# Maturing a Nanobody Against a Rap1a Immunity Protein Domain, One Mutant at a Time

The target was a Rap1a immunity protein domain-containing protein from Alphaproteobacteria; the sequence shown may be a single domain of it.

Target sequence: MRKSSLAQIAAITAIAFASSMPTYAASESVKTKEFLTYDYASQEYFIKLTINTATVIATQIRPDMAQCIASWYGDTPAETKKKDAEILATMKRLPETYPSAVLIAILQKHCGKFGK

The binder was a nanobody of 120 residues.

Starting nanobody: QVQLQESGGGLVQPGGSLRLSCAASGLSDDVDFESWYRQAPGKERELVATTFSSGGITQYADSVKGRFTISRDNAKNTVSLQMNSLKPEDTAVYYCNLVDLEEDGADLYWGQGTQVTVSS

This is the structural model for those sequences.
């Protein structure tokens, strides 16, 4: 049994509304140039979350790397703020990549590679 | 002094394949990112593919996913772009890009470019 066009309009409207939602929650699709336009609190949250996650992973597979990341990033607000600024300056040079990729590359430059 | 040389460009029919290569000389240290960019006439340069030198993570432009593959040969210090199922829209000059991260910045190295033309 075929429904009237009213039911099809409602379904199309719901799909169109859902598809118009911004994809900002999908951080892997956001390029570094767009990330750099976000407010500092959002940038700081991303950096700290990513470093914390990388450290947890490293603790499981490369404990010396985990220790290096913790020592490199620091544990005081002054230390981490300085490192956040350096990370953001590096990201500015790489506007077409993803911020997670840049940040992980920075950690691996300083502390060795996860897969080695 | 770092120098990059692209090769493998040319004329190919739609549906065909090409493999681009980028040979680097003058590098004393490992680079952190290796990328291919392209620029069509009248358009801005766009990222096509990026890989970390450590491997494991790659990024592709949506328009090339499933058709292009970036790879690295560490023994030869080369990065390659395998381009399959080529379309006229892939016509552009392709540039190799290498990035060496610094503490608060990055050094970027660019090749001269190699022409890819996809035409029937």
């Amino acid at each position: 049994m075929r429904k009237s066009s009213l039911a099809q309009i409602a379904a199309i409207t719901a799909i169109a509304f859902a598809s118009s939602m911004p994809t900002y929650a999908a951080s892997e699709s956001v390029k570094t140039k767009e990330f750099l336009t976000y407010d500092y609190a959002s940038q700081e949250y991303f950096i700290k979350l990513t470093i914390n996650t990388a450290t947890v992973i490293a603790t499981q597979i490369r404990p010396d790397m985990a220790q290096c990341i913790a020592s490199w990033y620091g544990d005081t607000p002054a230390e981490t703020k300085k490192k956040d600024a350096e990370i953001l300056a590096t990201m500015k040079r790489l506007p077409e990549t993803y911020p997670s990729a840049v940040l992980i590359a920075i950690l691996q430059k300083h502390c060795g590679k996860f897969g080695k | 002094q770092v120098q990059l040389q692209e090769s493998g460009g040319g004329l190919v029919q739609p549906g065909g394949s090409l493999r681009l290569s980028c040979a680097a000389s003058g590098l004393s240290d490992d680079v952190d990112f290796e990328s291919w960019y392209r620029q069509a006439p009248g358009k801005e340069r766009e990222l096509v593919a990026t890989t970390f030198s450590s491997g494991g993570i790659t990024q592709y432009a949506d328009s090339v996913k499933g058709r292009f593959t970036i790879s690295r040969d560490n023994a030869k210090n080369t990065v390659s772009l395998q381009m399959n199922s080529l379309k006229p829209e892939d016509t552009a000059v392709y540039y190799c890009n290498l990035v060496d991260l610094e503490e608060d910045g990055a050094d970027l190295y660019w090749g001269q470019g190699t022409q890819v033309t996809v035409s029937s």

Residues of both chains are numbered sequentially from the first one shown, not by an antibody numbering scheme. Structures and binding effects alike were calculated, never measured.

The site on the target combined greasy and charged surface. L94, A101, V102, A105 and I106 offered small or hydrophobic side chains. Around them lay the positive residues R93, K109 and K113 and the negative residues E86 and E96, with T90, Y98 and Q108 adding polar groups.

In the starting model, the binder's F33, in CDR1, sat against target L94, V102 and A105, while its F52, in CDR2, touched A101. Binder L101, in CDR3, covered target A105 and I106. Two binder acids, D32 and D100, formed salt bridges with target K109. Further along CDR3, binder D104 lay against target E86, A106 made a backbone H-bond to R93, and L108 rested on R93.

Each mutant below was compared with the reference, meaning the best design up to that point.

## 1. L to W at position 101

This substitution in CDR3 changed one hydrophobic side chain for a larger, aromatic one. Predicted binding was reduced, and the starting design stayed the reference. L101 had covered target A105 and I106. W101 kept I106 but turned to T90 and K109, and the whole binder shifted. Binder D107 gained a salt bridge with target R93, yet binder D32 lost its packing on K109 and V99 its contact with L94. The larger ring system was probably too bulky for the space leucine had filled.

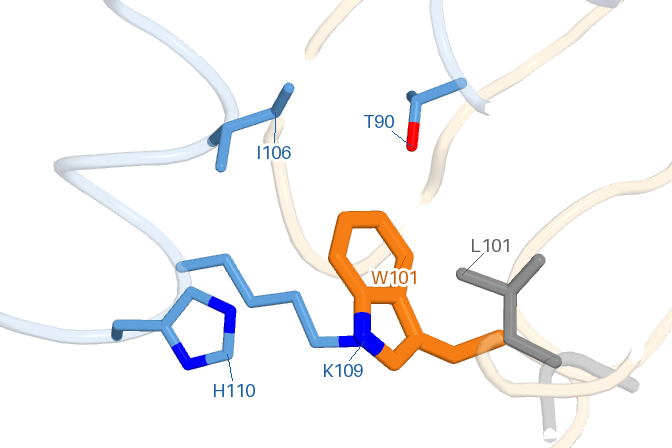
Close-up of L101W with the old binder laid onto the new pose: old side chain gray, new one orange, and target residues T90, I106, K109 and H110 blue. Here and below, any dashes link polar atoms that lie close in one sampled model; a bond that most other predictions lack is treated as absent in the text.

## 2. D to G at position 104

Here a negatively charged CDR3 residue was replaced by glycine, which has no side chain. Predicted binding was improved, and this mutant became the reference. D104 had lain against target E86, another acid; G104 made only slight contact with E86, A89 and T90. Nearby, the backbone of binder E102 gained an H-bond to target T90, and the side chain of binder Q59 gained one to the backbone of E96. A likely reason is that removing the side chain let this part of the loop settle more easily against the helix.

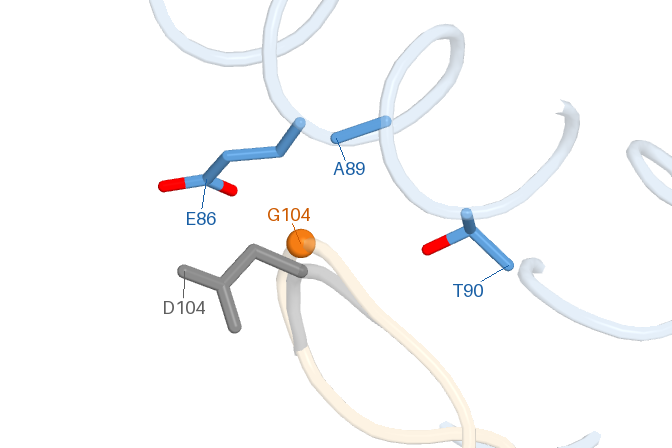
Close-up of D104G, with target residues E86, A89 and T90.

## 3. Q to N at position 59 and E to Q at position 103

This mutant carried two substitutions, one in CDR2 and one in CDR3. It was expected to be a weaker binder, so the reference did not change. Q59 had reached the backbone of target E96 while packing on Y98. N59 kept to Y98, now with an H-bond, but lost E96, perhaps because its side chain is shorter. At position 103, the negative charge close to target E86 was removed, and Q103 held no steady contact with the target. As the two were made together, the loss cannot be assigned to either.

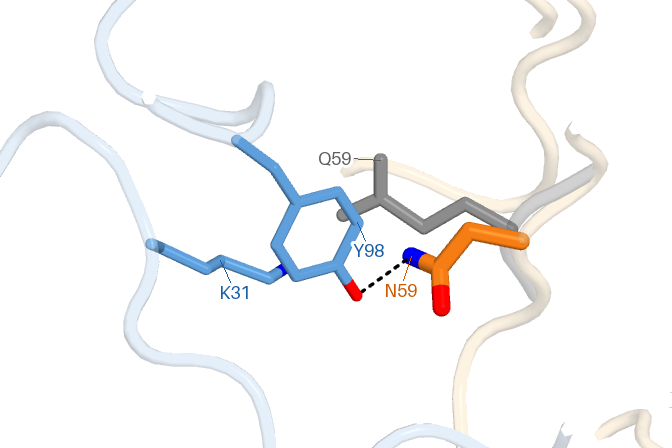
Close-up of Q59N with the old binder laid onto the new pose, and target residues K31 and Y98.

## 4. D to R at position 30

This substitution reversed a charge in CDR1, at the edge of the interface near target K109. Predicted binding was essentially unchanged, and the reference was kept. D30 had made only marginal contact with K109. R30 formed an H-bond to it, but through its backbone, so the new side chain was not the group involved. Elsewhere, binder Y37 and L47 gained contacts with target E96 and T97, while binder Q59 lost its H-bond to E96. These small gains and losses may have cancelled out.

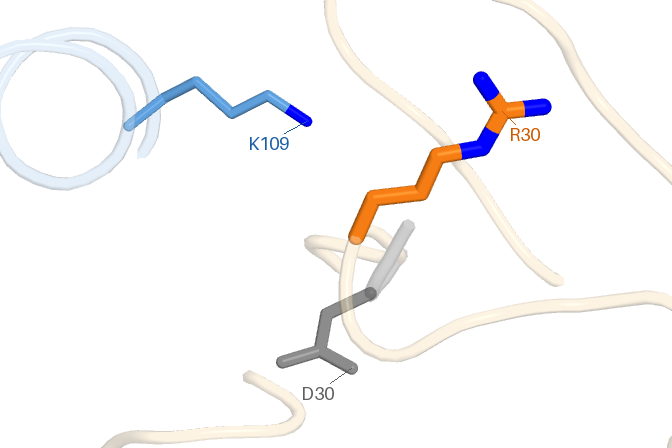
Close-up of D30R, with target residue K109.

## 5. A to I at position 106

In this mutant, a small CDR3 residue beside target R93 became a large, branched one. Predicted binding was strongly reduced, and the reference stayed in place. A106 had packed on R93 and made a backbone H-bond to it. I106 of the binder touched more of the target, namely T90, R93 and L94, but that H-bond was gone, as were those from binder E102 to T90 and from Q59 to E96. The extra bulk probably pushed the loop away from its H-bonding position, a cost that more greasy contact did not repay.

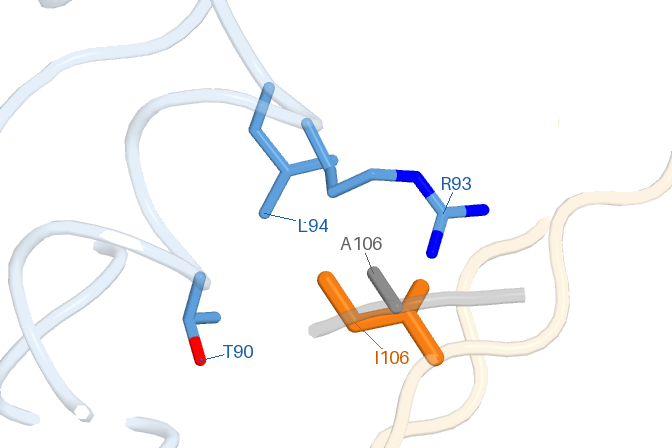
Close-up of A106I, with target residues T90, R93 and L94.

## 6. D to T at position 30

Position 30 in CDR1 was changed again, this time from an acid to a small, uncharged polar residue. The mutant was predicted to bind about as well as the reference, which was retained. The slight contact between D30 and target K109 disappeared, and T30 had no lasting contact of its own. Binder Y37 gained packing on target E96. With so little contact at this position beforehand, there was probably little to lose.

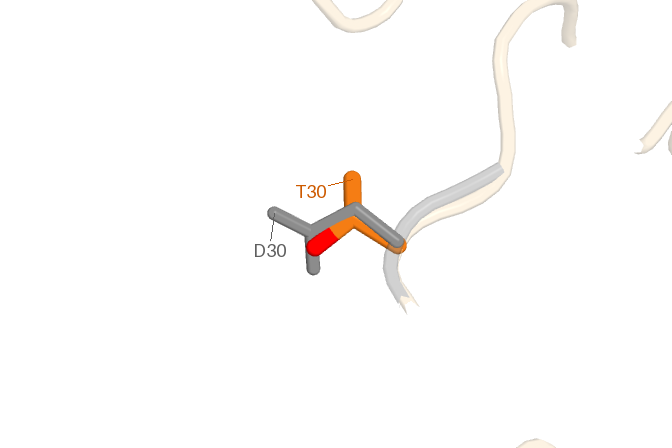
Close-up of D30T, where no target residue is close enough to be drawn.

## 7. L to H at position 108

This substitution, late in CDR3, put a polar aromatic residue where a greasy one had been. Predicted binding was improved, and the mutant became the new reference. L108 had simply rested on target R93. The side chain of H108 instead formed an H-bond to the backbone of R93. Binder G104 also gained a backbone H-bond to T90, and binder F33 touched T97. A polar side chain probably suited this spot better than leucine, which cannot form H-bonds through its side chain.

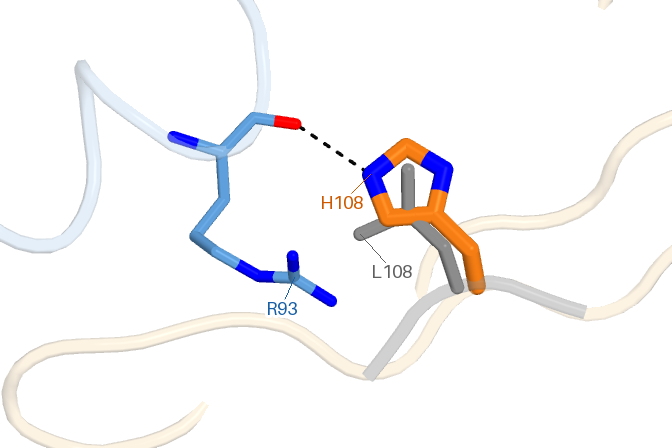
Close-up of L108H, with target residue R93.

## 8. L to H at position 101

Position 101 in CDR3 was tested again, now with histidine. Predicted binding was strongly reduced, and the reference did not change. On paper, H101 was well connected: it touched target E86, I87, T90 and I106, with H-bonds to T90 and K109. But the binder had shifted. H101 no longer covered A105, binder F33 lost A101 and T97, and binder F52 lost I104. A polar ring was probably a poor replacement for leucine on a greasy patch, and the count of new contacts was a misleading guide.

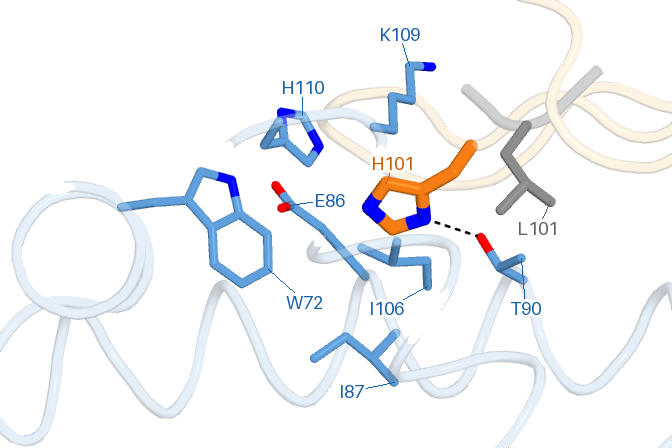
Close-up of L101H, with target residues W72, E86, I87, T90, I106, K109 and H110.

## 9. F to M at position 52 and S to K at position 54

This mutant changed two CDR2 residues at once. It was expected to be a much stronger binder, and it became the reference. F52 had packed on target I104 and A105; M52 covered both and also A101. S54 had touched K113, whereas K54 packed on Q108 and K113, even though its positive charge sat close to that of K109. The backbone of binder G55 gained an H-bond to Q108, and binder I57 gained contacts with Y98 and A101. The flexible methionine and the long lysine may both have added contact, but this mutant alone could not divide the credit.

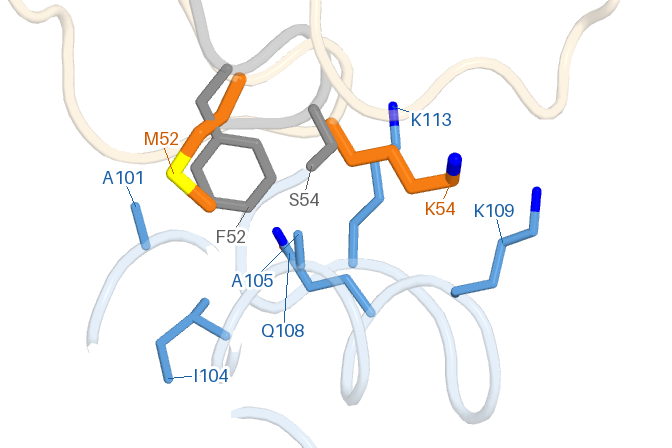
Close-up of F52M and S54K, with target residues A101, I104, A105, Q108, K109 and K113.

## 10. D to N at position 100

This CDR3 substitution removed a negative charge while hardly changing the side chain's size. Predicted binding was unchanged to any meaningful degree, so the reference stood. D100 had formed a salt bridge with target K109; N100 formed an H-bond to the same lysine. Keeping a polar link to K109 may have been enough here.

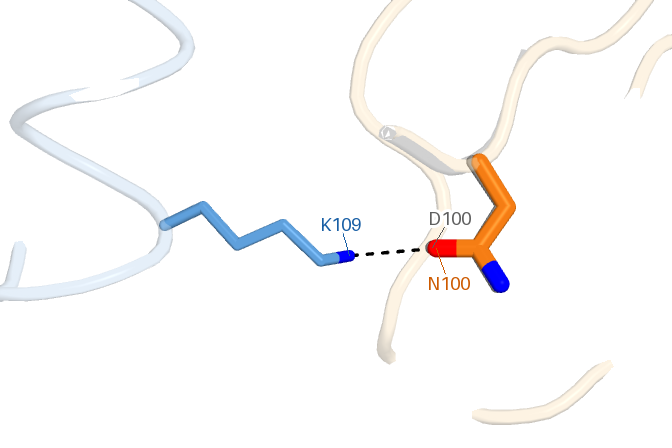
Close-up of D100N, with target residue K109.

## 11. G to L at position 55 and L to I at position 101

Here a CDR2 glycine gained a large greasy side chain, and the CDR3 leucine became its branched isomer. Predicted binding was reduced, and the reference was kept. L55 packed on target A101 and I104, but the backbone H-bond from G55 to Q108 was lost, and binder M52 gave up those same two residues. I101 kept I106, lost A105 and its backbone H-bond to K109, and touched T90 and L94 instead. The new leucine seems to have displaced the methionine, though the pair leaves each substitution's share unknown.

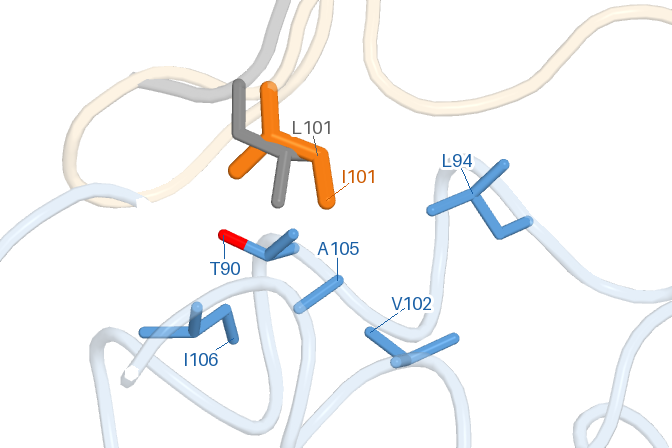
Close-up of L101I, with target residues T90, L94, V102, A105 and I106.

## 12. F to E at position 33

This substitution replaced an aromatic CDR1 residue with an acid. Predicted binding was strongly reduced, and the reference remained. F33 had sat among target L94, A101, V102 and A105, all hydrophobic. The mutant was modelled in a different pose, where E33 packed on T90 and R93, with an H-bond to T90 and a salt bridge with R93. A charged group was probably unwelcome on the greasy surface, and the new salt bridge did not make up for leaving it.

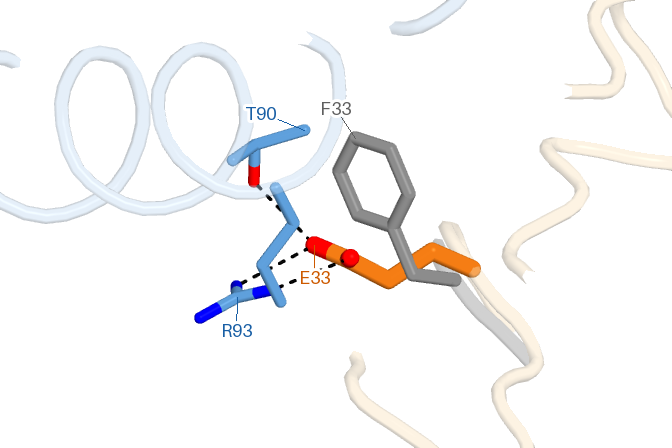
Close-up of F33E with the old binder laid onto the new pose, and target residues T90 and R93.

## 13. M to F at position 52

This mutant restored the original CDR2 phenylalanine while leaving K54 in place. It was expected to be a much weaker binder, and the reference was unchanged. F52 kept target I104 and A105 but lost A101. Next to it, K54 lost its packing on Q108, and G55 lost its backbone H-bond to the same residue. The stiff aromatic ring probably fitted less well than the flexible methionine. This comparison isolated position 52 and showed that, beside K54, methionine mattered a great deal to the prediction.

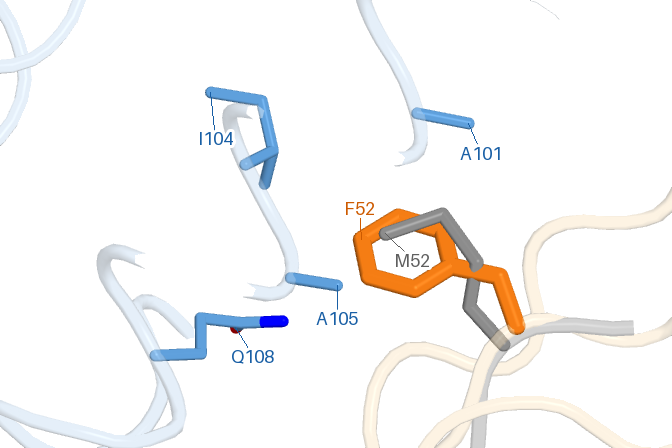
Close-up of M52F, with target residues A101, I104, A105 and Q108.

## 14. K to G at position 54

This time the CDR2 lysine was cut back to glycine, with M52 left in place. Predicted binding was reduced, and the reference was retained. K54 had packed on target Q108 and K113, while G54 made only faint contact with K113. The backbone H-bond from binder G55 to Q108 went too. The long side chain's contacts seem to have outweighed any repulsion from the nearby positive charge of K109.

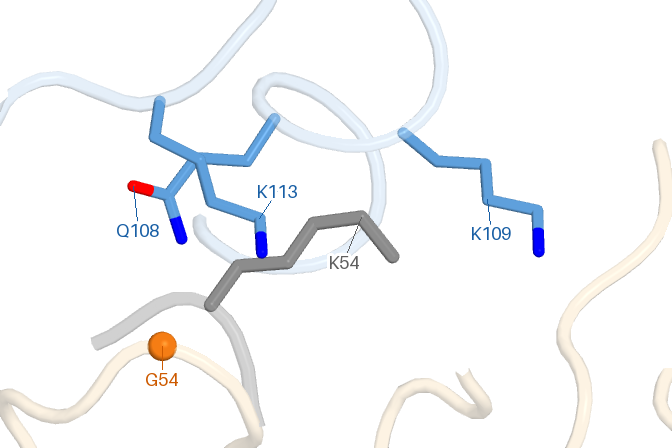
Close-up of K54G, with target residues Q108, K109 and K113.

## 15. I to V at position 57

This substitution trimmed a CDR2 side chain by one carbon. Predicted binding held level, and the reference was kept. I57 had packed on target Y98 and A101; V57 only grazed them. Binder E103 gained a contact with H110. The packing at position 57 was probably worth little by itself.

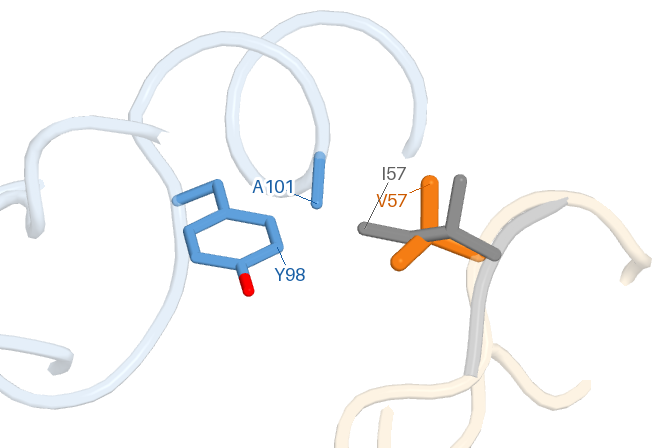
Close-up of I57V, with target residues Y98 and A101.

## 16. G to S at position 55 and G to H at position 104

Two glycines, one in CDR2 and one in CDR3, were given side chains in this mutant. Predicted binding was strongly reduced, and the reference stayed. S55 lost the backbone H-bond to target Q108. H104 packed on E86 but lost the backbone H-bond to T90, and the one from binder E102 to T90 went as well. Binder I57 also came away from Y98 and A101. Added bulk probably kept the backbone from coming as close, but the two effects cannot be separated.

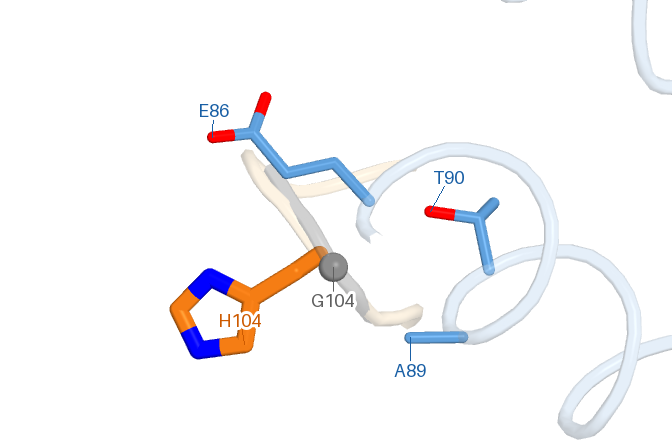
Close-up of G104H, with target residues E86, A89 and T90.

## 17. E to S at position 102

This last substitution swapped a CDR3 acid for a small polar residue. Predicted binding was unchanged, and the reference was kept. In both versions, residue 102 made the same backbone H-bond to target T90. Since the side chain was not involved, its identity probably mattered little.

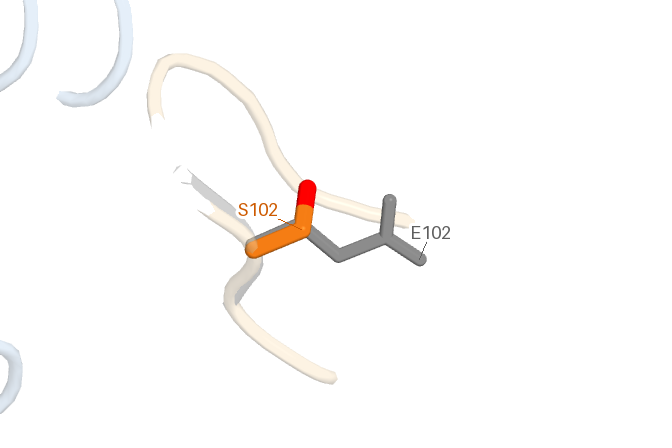
Close-up of E102S, where no target residue is close enough to be drawn.

## The final design

The best design was the mutant from section 9, which carried D104G, L108H, F52M and S54K relative to the start. It was predicted to bind far better than the starting nanobody, and its modelled interface was a confident one.

Final nanobody: QVQLQESGGGLVQPGGSLRLSCAASGLSDDVDFESWYRQAPGKERELVATTMSKGGITQYADSVKGRFTISRDNAKNTVSLQMNSLKPEDTAVYYCNLVDLEEGGADHYWGQGTQVTVSS

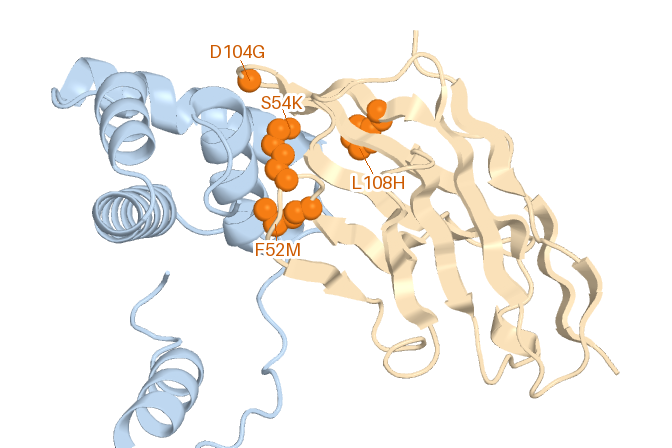
The whole final complex, with the target pale blue, the binder pale orange, and the side chains that differ from the start shown as orange spheres.

## What this target wants from a binder

The predictions favored a greasy core. At binder position 33, an aromatic residue suited the surface formed by target L94, A101, V102 and A105, and an acid there was strongly disfavored. At position 101, leucine over A105 and I106 was better than tryptophan or histidine; isoleucine also did worse, but only alongside a change at position 55. At position 52, methionine was clearly preferred to phenylalanine once K54 was present.

Around that core, reach and polarity helped. A long lysine at position 54 was favored over glycine for its contacts with Q108 and K113, though lysine and serine were never compared with M52 in place. Histidine at position 108 was better than leucine, with an H-bond to the backbone of R93.

Where the CDR3 backbone met T90 and R93, small residues were favored. Glycine at position 104 did better than aspartate, and alanine at 106 far better than isoleucine. Histidine at 104 and both changes at glycine 55 also went with losses, but always in paired mutants, so those lessons are less certain.

Other positions were more forgiving. Asparagine served as well as aspartate at 100, valine as well as isoleucine at 57, and serine as well as glutamate at 102. Position 30 accepted arginine or threonine, but both were tried before the final model, in which D30 forms a salt bridge with K109, so that freedom may have narrowed.

What to avoid, then, is charge on the greasy core, bulk where the backbone must come close, and trust in contact counts alone: several mutants gained contacts and were still predicted to bind worse.